# Editing an antibody Fv against a Streptomyces helicase-associated domain

The starting design was an antibody Fv, modelled with its heavy (VH) and light (VL) domains against an arginine-rich, largely helical face of a Streptomyces helicase-associated domain-containing protein. Every structure and binding outcome described here was computed rather than measured.

Target: MSQFRRCWQAERGPRLFERGLAAARQCREREGSLEDVPRKRVETIVDDAGVEQTIKLGVWLTNQRSRRGTLTEERAAALNELGIRWL

Starting design: VH: QVQLVQSGAEVKKPGSSVKVSCKASGGIFEDVTFSWVRQAPGQGLEWMGSIDPDDGTTNYAQKFQGRVTITADESTSTAYMELSSLRSEDTAVYYCARLESFDSMHWGQGTLVTVSS VL: DIQMTQSPSSVSASVGDRVTITCRASQGIGSFLNWYQQKPGKAPKLLIYAASSLQSGVPSRFSGSGSGTDFTLTISSLQPEDFATYYCQQAYKYLTFGQGTKVEIK

Structure prediction before any mutation:
Amino acid sequence: MSQFRRCWQAERGPRLFERGLAAARQCREREGSLEDVPRKRVETIVDDAGVEQTIKLGVWLTNQRSRRGTLTEERAAALNELGIRWL
Amino acid sequence: QVQLVQSGAEVKKPGSSVKVSCKASGGIFEDVTFSWVRQAPGQGLEWMGSIDPDDGTTNYAQKFQGRVTITADESTSTAYMELSSLRSEDTAVYYCARLESFDSMHWGQGTLVTVSS
Amino acid sequence: DIQMTQSPSSVSASVGDRVTITCRASQGIGSFLNWYQQKPGKAPKLLIYAASSLQSGVPSRFSGSGSGTDFTLTISSLQPEDFATYYCQQAYKYLTFGQGTKVEIK
């Protein structure tokens, strides 16, 4: 087993945002926009290890919009590049 | 369903520190922050700070900068707030809450911290 | 930090009255404003988010309006269970609460 798999099991938390971002990007590429994604939308992505990940994309998008006041500049910029509309 | 369970009430002397814990349970995968809000007796709500458990980013209200430290342990789903150099005006109920998730907003039960000599 | 100022500090009202509470931000916050209800000994309860969006399970007699710096919470016909303290809270940059408005029985 590679060191990468051990790191994932031990350091899972730091990658939650990247999985949400990947799901949002995949959805936007398919649908052209994130504006009409319903809250119940679930998106399935394949992570770097080839494992399917089910992301509650609608919930994730709603949460990113609602937390603008505490996001880092880096994360806010990533969401802006996706074309997320803030409240 | 998510629940936030806080550690028990504490009585502290001026000049000491207090560390309050907030354990989240309920197995819901979400990218959410944890906030600490306090309320002195008969007074209003006062946001102290927040942490994003995903990357450890913290934000503190200017009033508490330098006295408050907020941490999180994702492996135990527990957030912590430590307030140092306690004064009598720090006597309050301290809440943890998930304030930045409209559909899943939750508040802990509150922890009374009494600072008296 | 952004300061939030509520008016009035308290209001005495009767069941059936229309109650209006205002909240002013020290700078523009768009629509990043929430309203909470708190009863003695209880944690606050979210009523309105994003200035005007009604939280699930909250009665339609509650409504919110405003954007920028001036916001209003309205209770169209006060009920006995609405006697409580109400807080606004901005979420534009950090999170700050107004000082609260106590709604009391007249």

Numbering runs sequentially along each chain. Binder residues are prefixed VH or VL, and all others belong to the target. Initially, the aspartates of CDR-H2 paired with Arg67 and Arg75, CDR-H3 lay along Asn63, Ser66 and Arg67, and VL met Arg68, Gly69, Trp86 and Leu87. Each step was compared with the best design so far, called the reference.

## 1. VL Tyr92Gly

VL Tyr92, in CDR-L3, lay against Arg68 and made a backbone hydrogen bond with it. The edit was predicted to hurt binding greatly. No reliable pose emerged, perhaps because glycine removed the side chain and loosened the loop.

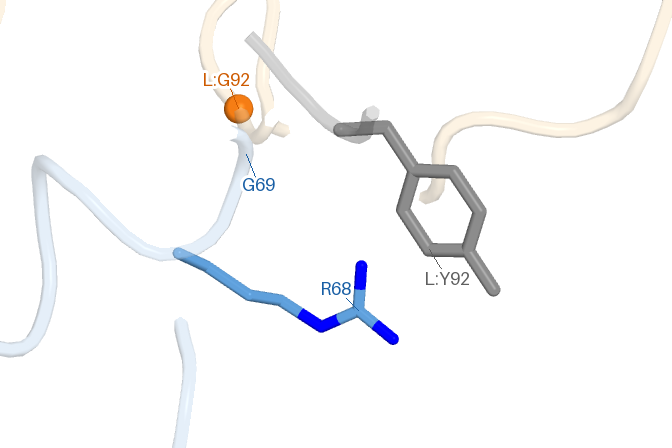
VL Tyr92Gly laid onto the earlier pose near Arg68 and Gly69, with the old side chain gray, the new orange and target residues blue. The close-ups each come from a single predicted structure, whose polar contacts are dashed; a bond that most other predictions lack is treated as absent in the text.

## 2. VH Phe102Leu

VH Phe102, in CDR-H3, rested on Ser66. Replacing it was a large predicted loss. The variant could not be placed confidently, suggesting that leucine could not substitute for the flat ring.

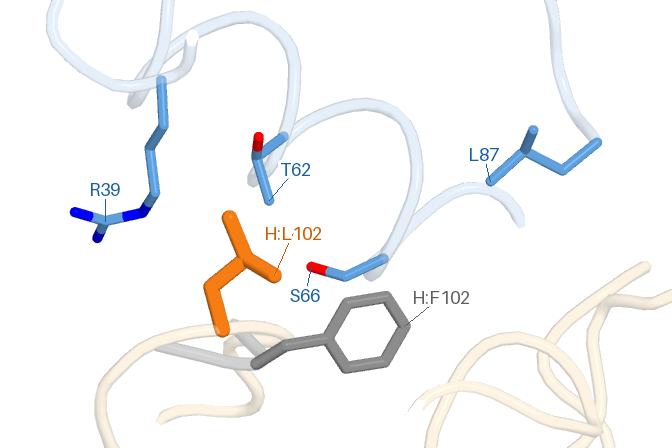
VH Phe102Leu near Arg39, Thr62, Ser66 and Leu87.

## 3. VL Ala91Ser + Tyr92Asp

VL Ala91 bonded backbone to backbone with Gly69, while VL Tyr92 contacted Arg68. The variant's affinity was estimated to be higher, and it became the reference. The pose shifted, VL Ser91 kept the Gly69 bond, and VL Asp92 formed a salt bridge with Arg68. Charge pairing may have helped, but neither edit was tested alone.

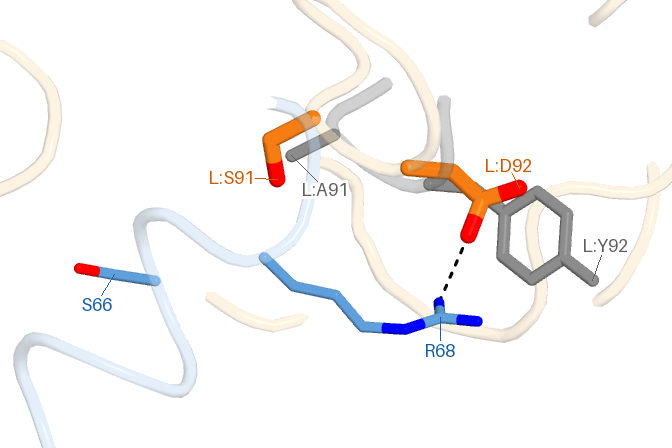
VL Ala91Ser + Tyr92Asp near Ser66 and Arg68.

## 4. VH Asp54Glu

VH Asp54, in CDR-H2, touched Arg15 and Leu16, hydrogen-bonded to the Leu16 and Phe17 backbone, and paired with Arg75. In the prediction, the mutant looked like a setback. Glutamate paired with Arg15 but gave up Phe17 and Arg75, so the shorter acid probably fitted better.

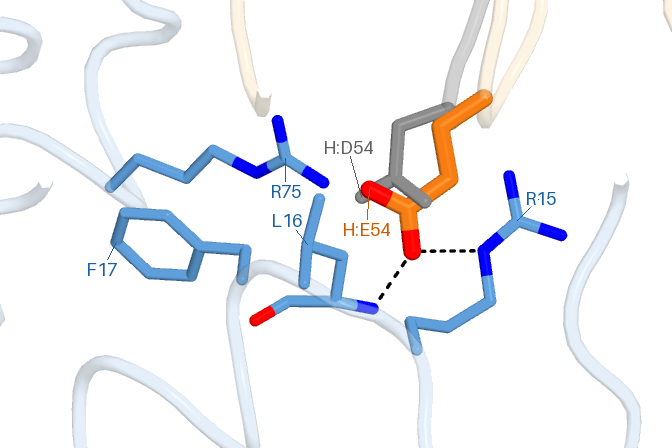
VH Asp54Glu near Arg15, Leu16, Phe17 and Arg75, with the old binder laid onto the new pose.

## 5. VH Ser101Glu + VL Ser91Asp

VH Ser101 grazed Asn63 and Ser66, and VL Ser91 held the Gly69 backbone. Once both edits were present, predicted affinity fell. VH Glu101 leaned on Ser66, while VL Asp91 lost the Gly69 bond. Neither acid found a positive partner, and either could have been responsible.

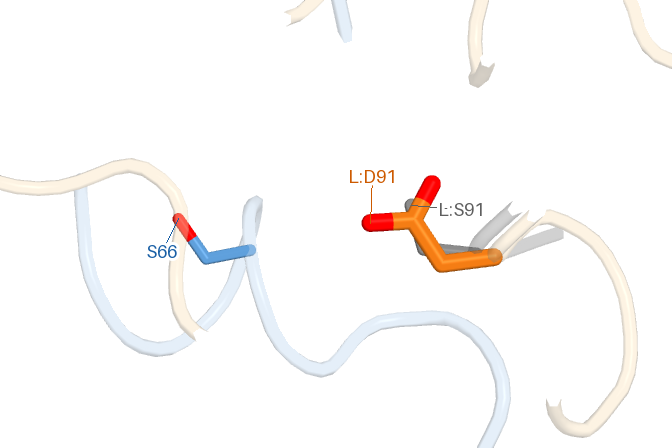
VL Ser91Asp near Ser66.

## 6. VH Leu99Gln

VH Leu99, in CDR-H3, had no stable contact with the target. The edit was predicted to help binding greatly and was carried forward. Glutamine only brushed Arg67, but VH Glu100 gained a backbone hydrogen bond with Arg67, VH Phe102 reached Arg65, and VH Ser50 met Thr70, although VH Asp52 lost Arg67. The benefit was probably indirect, through the seating of the loop.

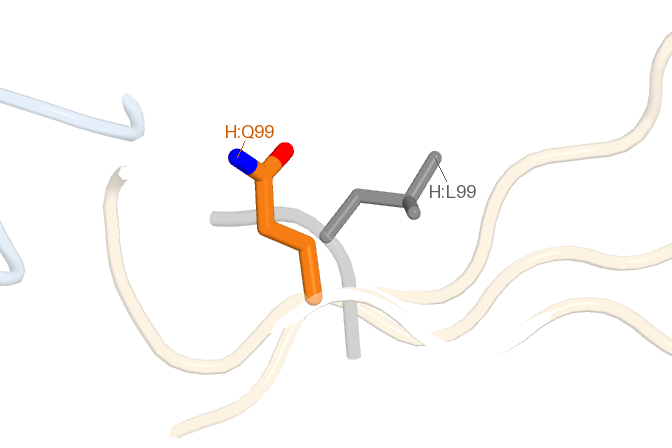
VH Leu99Gln, with no target residue close enough to be drawn.

## 7. VH Asp31Trp + VL Tyr94Asn

VH Asp31, in CDR-H1, touched Leu16, hydrogen-bonded to Asn63 and paired with Arg67, while VL Tyr94 bonded to the Gly69 backbone. The pair was a predicted loss. VL Asn94 kept that bond, and VH Trp31 settled against Ile55 and Trp60 without the salt bridge or the Asn63 bond. Those losses may have mattered, though the edits were not separated.

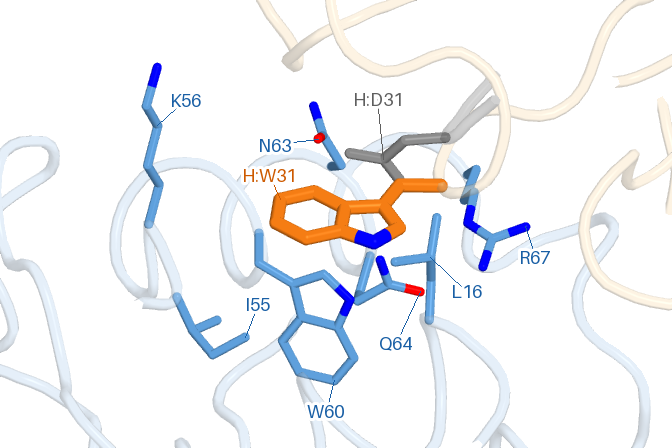
VH Asp31Trp near Leu16, Trp60, Asn63 and Arg67.

## 8. VH Asp54Gly

VH Asp54 now lay against Arg15 and paired with Arg75. The variant's affinity was estimated to be lower than that of the reference. Glycine made no lasting contact. Together with step 4, this suggested that both the charge and the length of aspartate mattered.

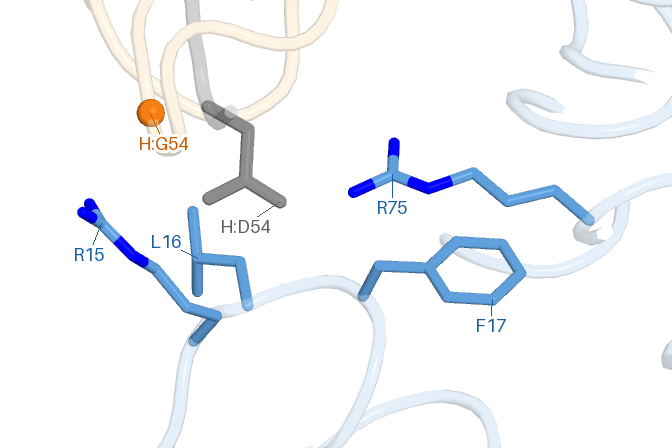
VH Asp54Gly near Arg15, Leu16, Phe17 and Arg75.

## 9. VH Phe102Leu

In this reference, VH Phe102 spanned Thr62, Arg65, Ser66 and Leu87. The mutant again looked like a severe setback in the prediction. Leucine retained only Ser66, implying that this patch needed the breadth of a ring as well as hydrophobicity.

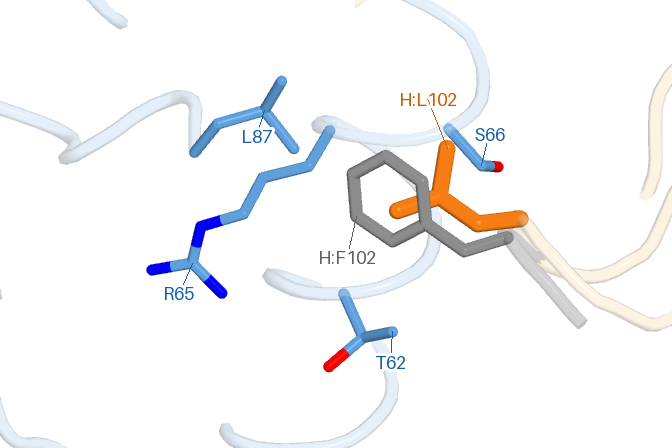
VH Phe102Leu near Thr62, Arg65, Ser66 and Leu87.

## 10. VH Asp52Glu

VH Asp52, in CDR-H2, formed a salt bridge with Arg75. Once glutamate was in place, predicted affinity rose, and the edit was kept. The bridge persisted, VH Thr57 moved from Thr72 to hydrogen-bond with Arg75, and VH Asn59 bonded to the Leu71 backbone. The extra reach may have let these neighbours settle more favourably.

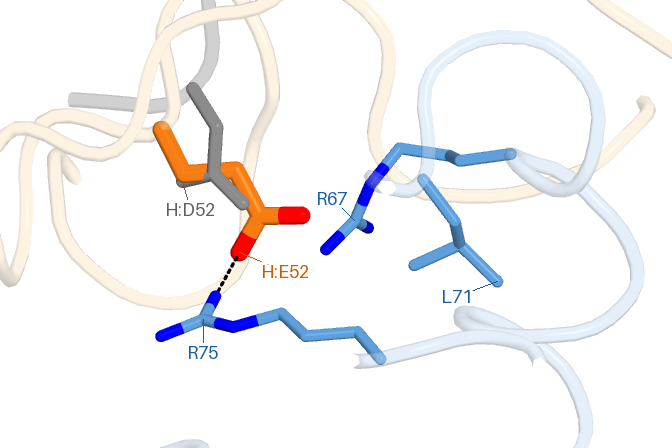
VH Asp52Glu near Arg67, Leu71 and Arg75.

## 11. VH Asp55Glu

VH Asp55, in the same loop, touched Arg15 and paired with Arg75. The edit was predicted to hurt binding. Glutamate kept these contacts, so they did not explain the result. Elsewhere, VL Lys93 lost its salt bridge with Glu73, possibly reflecting a small displacement.

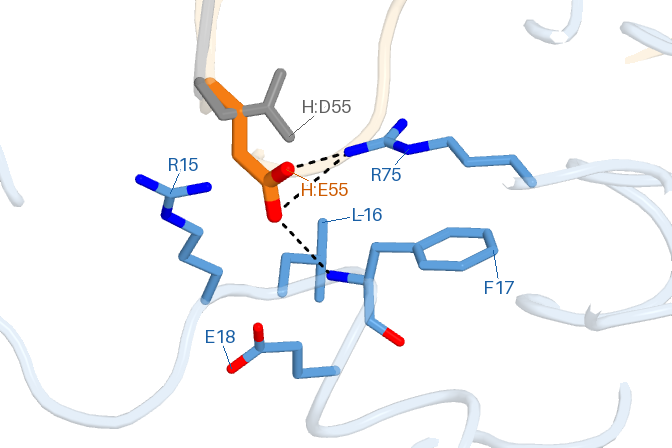
VH Asp55Glu near Arg15, Leu16 and Arg75, with the old binder laid onto the new pose.

## 12. VH Glu30Trp

VH Glu30, in CDR-H1, rested on Leu16 and paired with Arg19. The edit was a predicted loss. Tryptophan still met Leu16, but its bulk apparently could not compensate for the missing salt bridge.

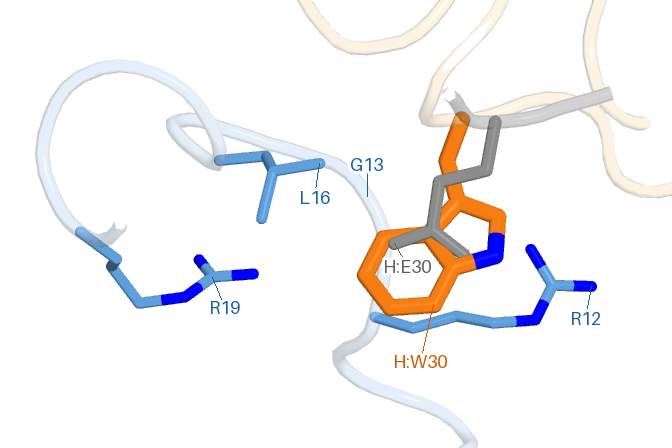
VH Glu30Trp near Leu16 and Arg19.

## 13. VL Tyr94Arg

VL Tyr94 bonded backbone to backbone with Gly69. The variant's affinity was estimated to be close to that of the reference, which was retained. Arginine preserved the bond, as asparagine had, suggesting that this position contributed mainly through its backbone.

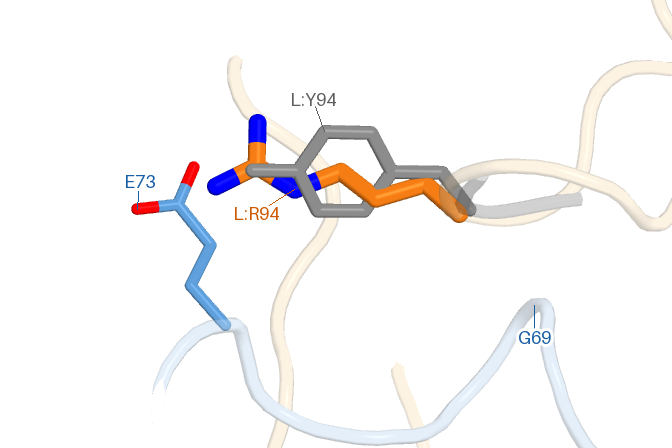
VL Tyr94Arg near Gly69 and Glu73.

## 14. VL Asp92Val

VL Asp92 made a salt bridge and a backbone hydrogen bond with Arg68. In the prediction, the mutant looked neutral, and it was not adopted. Valine merely grazed Arg68 and Gly69. The bridge therefore seemed dispensable, and glycine's earlier result may have reflected loop flexibility.

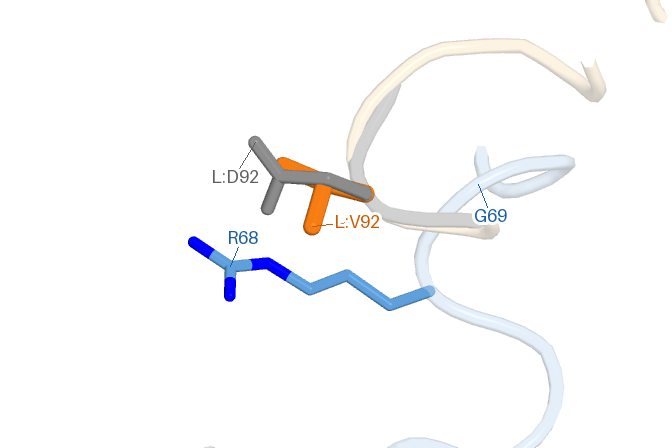
VL Asp92Val near Arg68 and Gly69.

## 15. VL Asp92Glu + Tyr94Arg

VL Asp92 engaged Arg68, and VL Tyr94 the Gly69 backbone. With both edits present, predicted affinity was essentially unchanged, so the reference stood. VL Glu92 kept the salt bridge and VL Arg94 the backbone bond, consistent with tolerance at these positions.

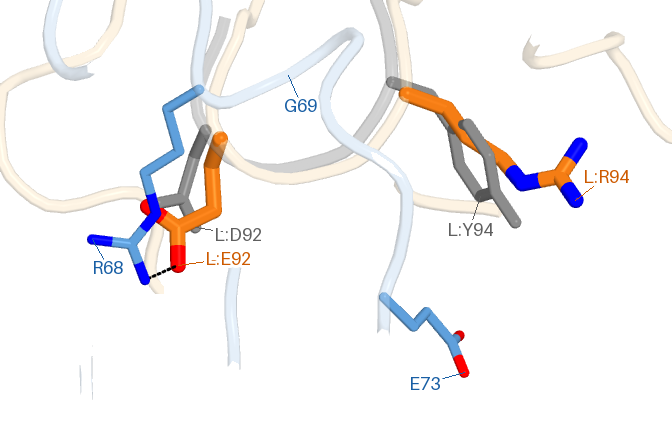
VL Asp92Glu + Tyr94Arg near Arg68, Gly69 and Glu73.

## 16. VH Ser35Leu

VH Ser35, in CDR-H1, made only glancing contact with Thr70. The edit was predicted to leave binding about the same and was set aside. Leucine came no more firmly into contact, so its bulk probably added little.

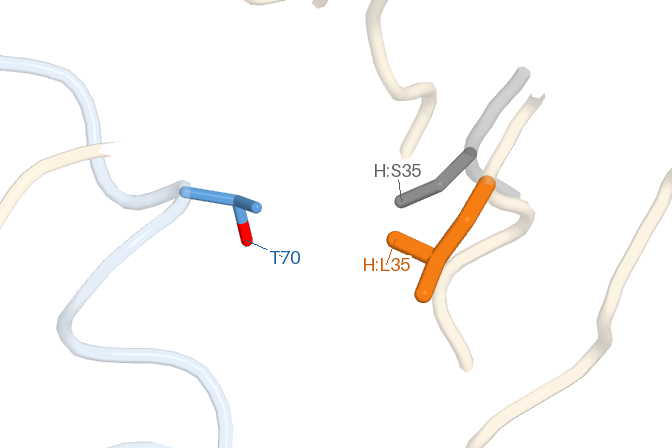
VH Ser35Leu near Thr70.

## 17. VH Phe102Tyr + VL Phe32Arg

VH Phe102 covered Arg65, Ser66 and Leu87, while VL Phe32, in CDR-L1, lay against Arg68, Trp86 and Leu87. The pair was predicted to be binding-neutral and was not kept. Tyrosine preserved the ring's packing and added Thr62. VL Arg32 bonded to the Leu87 backbone but lost Trp86 and brought positive charge near Arg68. Opposing effects may have cancelled.

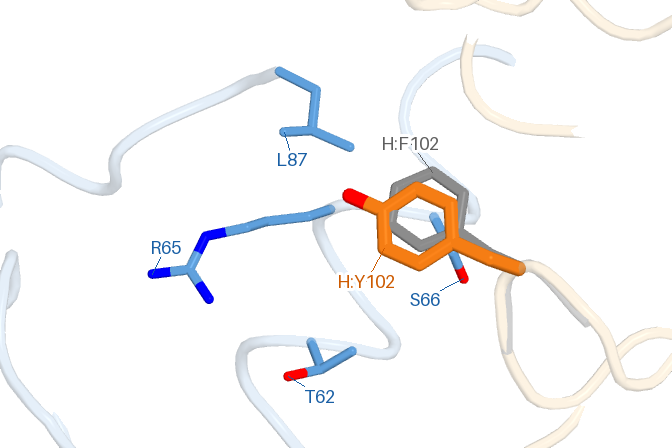
VH Phe102Tyr near Thr62, Arg65, Ser66 and Leu87.

## 18. VH Ser101Leu

VH Ser101, in CDR-H3, lightly touched Asn63 and Ser66. The variant's affinity was estimated to be far lower than that of the reference. Leucine pressed against Asn63, while VH Thr57 lost Arg75 and VH Gln99 lost Arg67. A larger side chain may have crowded the helix, which would also fit glutamate in step 5.

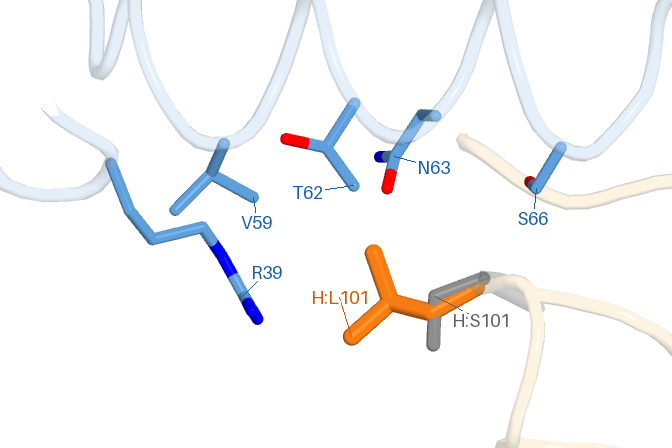
VH Ser101Leu near Thr62, Asn63 and Ser66.

## The resulting design and the target's preferences

The best design, from step 10, carried VH Asp52Glu + Leu99Gln and VL Ala91Ser + Tyr92Asp. It had a confidently modelled interface and was predicted to bind far better than the starting design.

Final design: VH: QVQLVQSGAEVKKPGSSVKVSCKASGGIFEDVTFSWVRQAPGQGLEWMGSIEPDDGTTNYAQKFQGRVTITADESTSTAYMELSSLRSEDTAVYYCARQESFDSMHWGQGTLVTVSS VL: DIQMTQSPSSVSASVGDRVTITCRASQGIGSFLNWYQQKPGKAPKLLIYAASSLQSGVPSRFSGSGSGTDFTLTISSLQPEDFATYYCQQSDKYLTFGQGTKVEIK

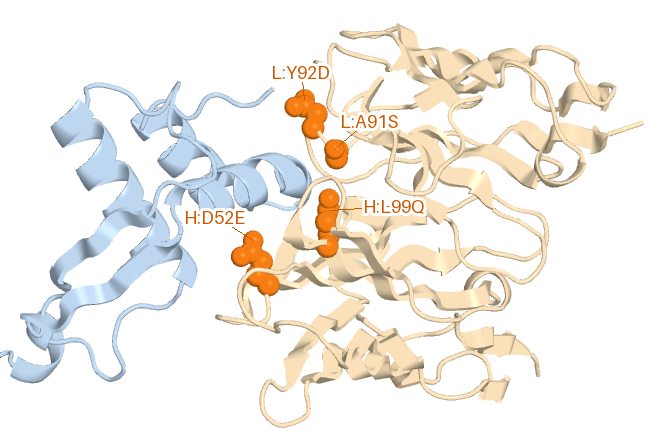
The final complex, with the target pale blue, the binder pale orange and side chains differing from the start as orange spheres.

The predictions favoured acids of the right length facing the target's arginines: VH Glu30 at Arg19, VH Asp31 at Arg67, VH Asp54 at Arg15, and VH Glu52 and VH Asp55 at Arg75. In CDR-H3 they favoured glutamine over leucine at VH 99, a small serine at VH 101, and an aromatic ring at VH 102 over Arg65, Ser66 and Leu87. CDR-L3 held Gly69 through its backbone and tolerated several side chains at VL 92 and VL 94.

The predictions disfavoured leucine at VH 101 or VH 102, glycine at VL 92 or VH 54, lengthening the acids at VH 54 or VH 55, and trading the charge at VH 30 for aromatic bulk.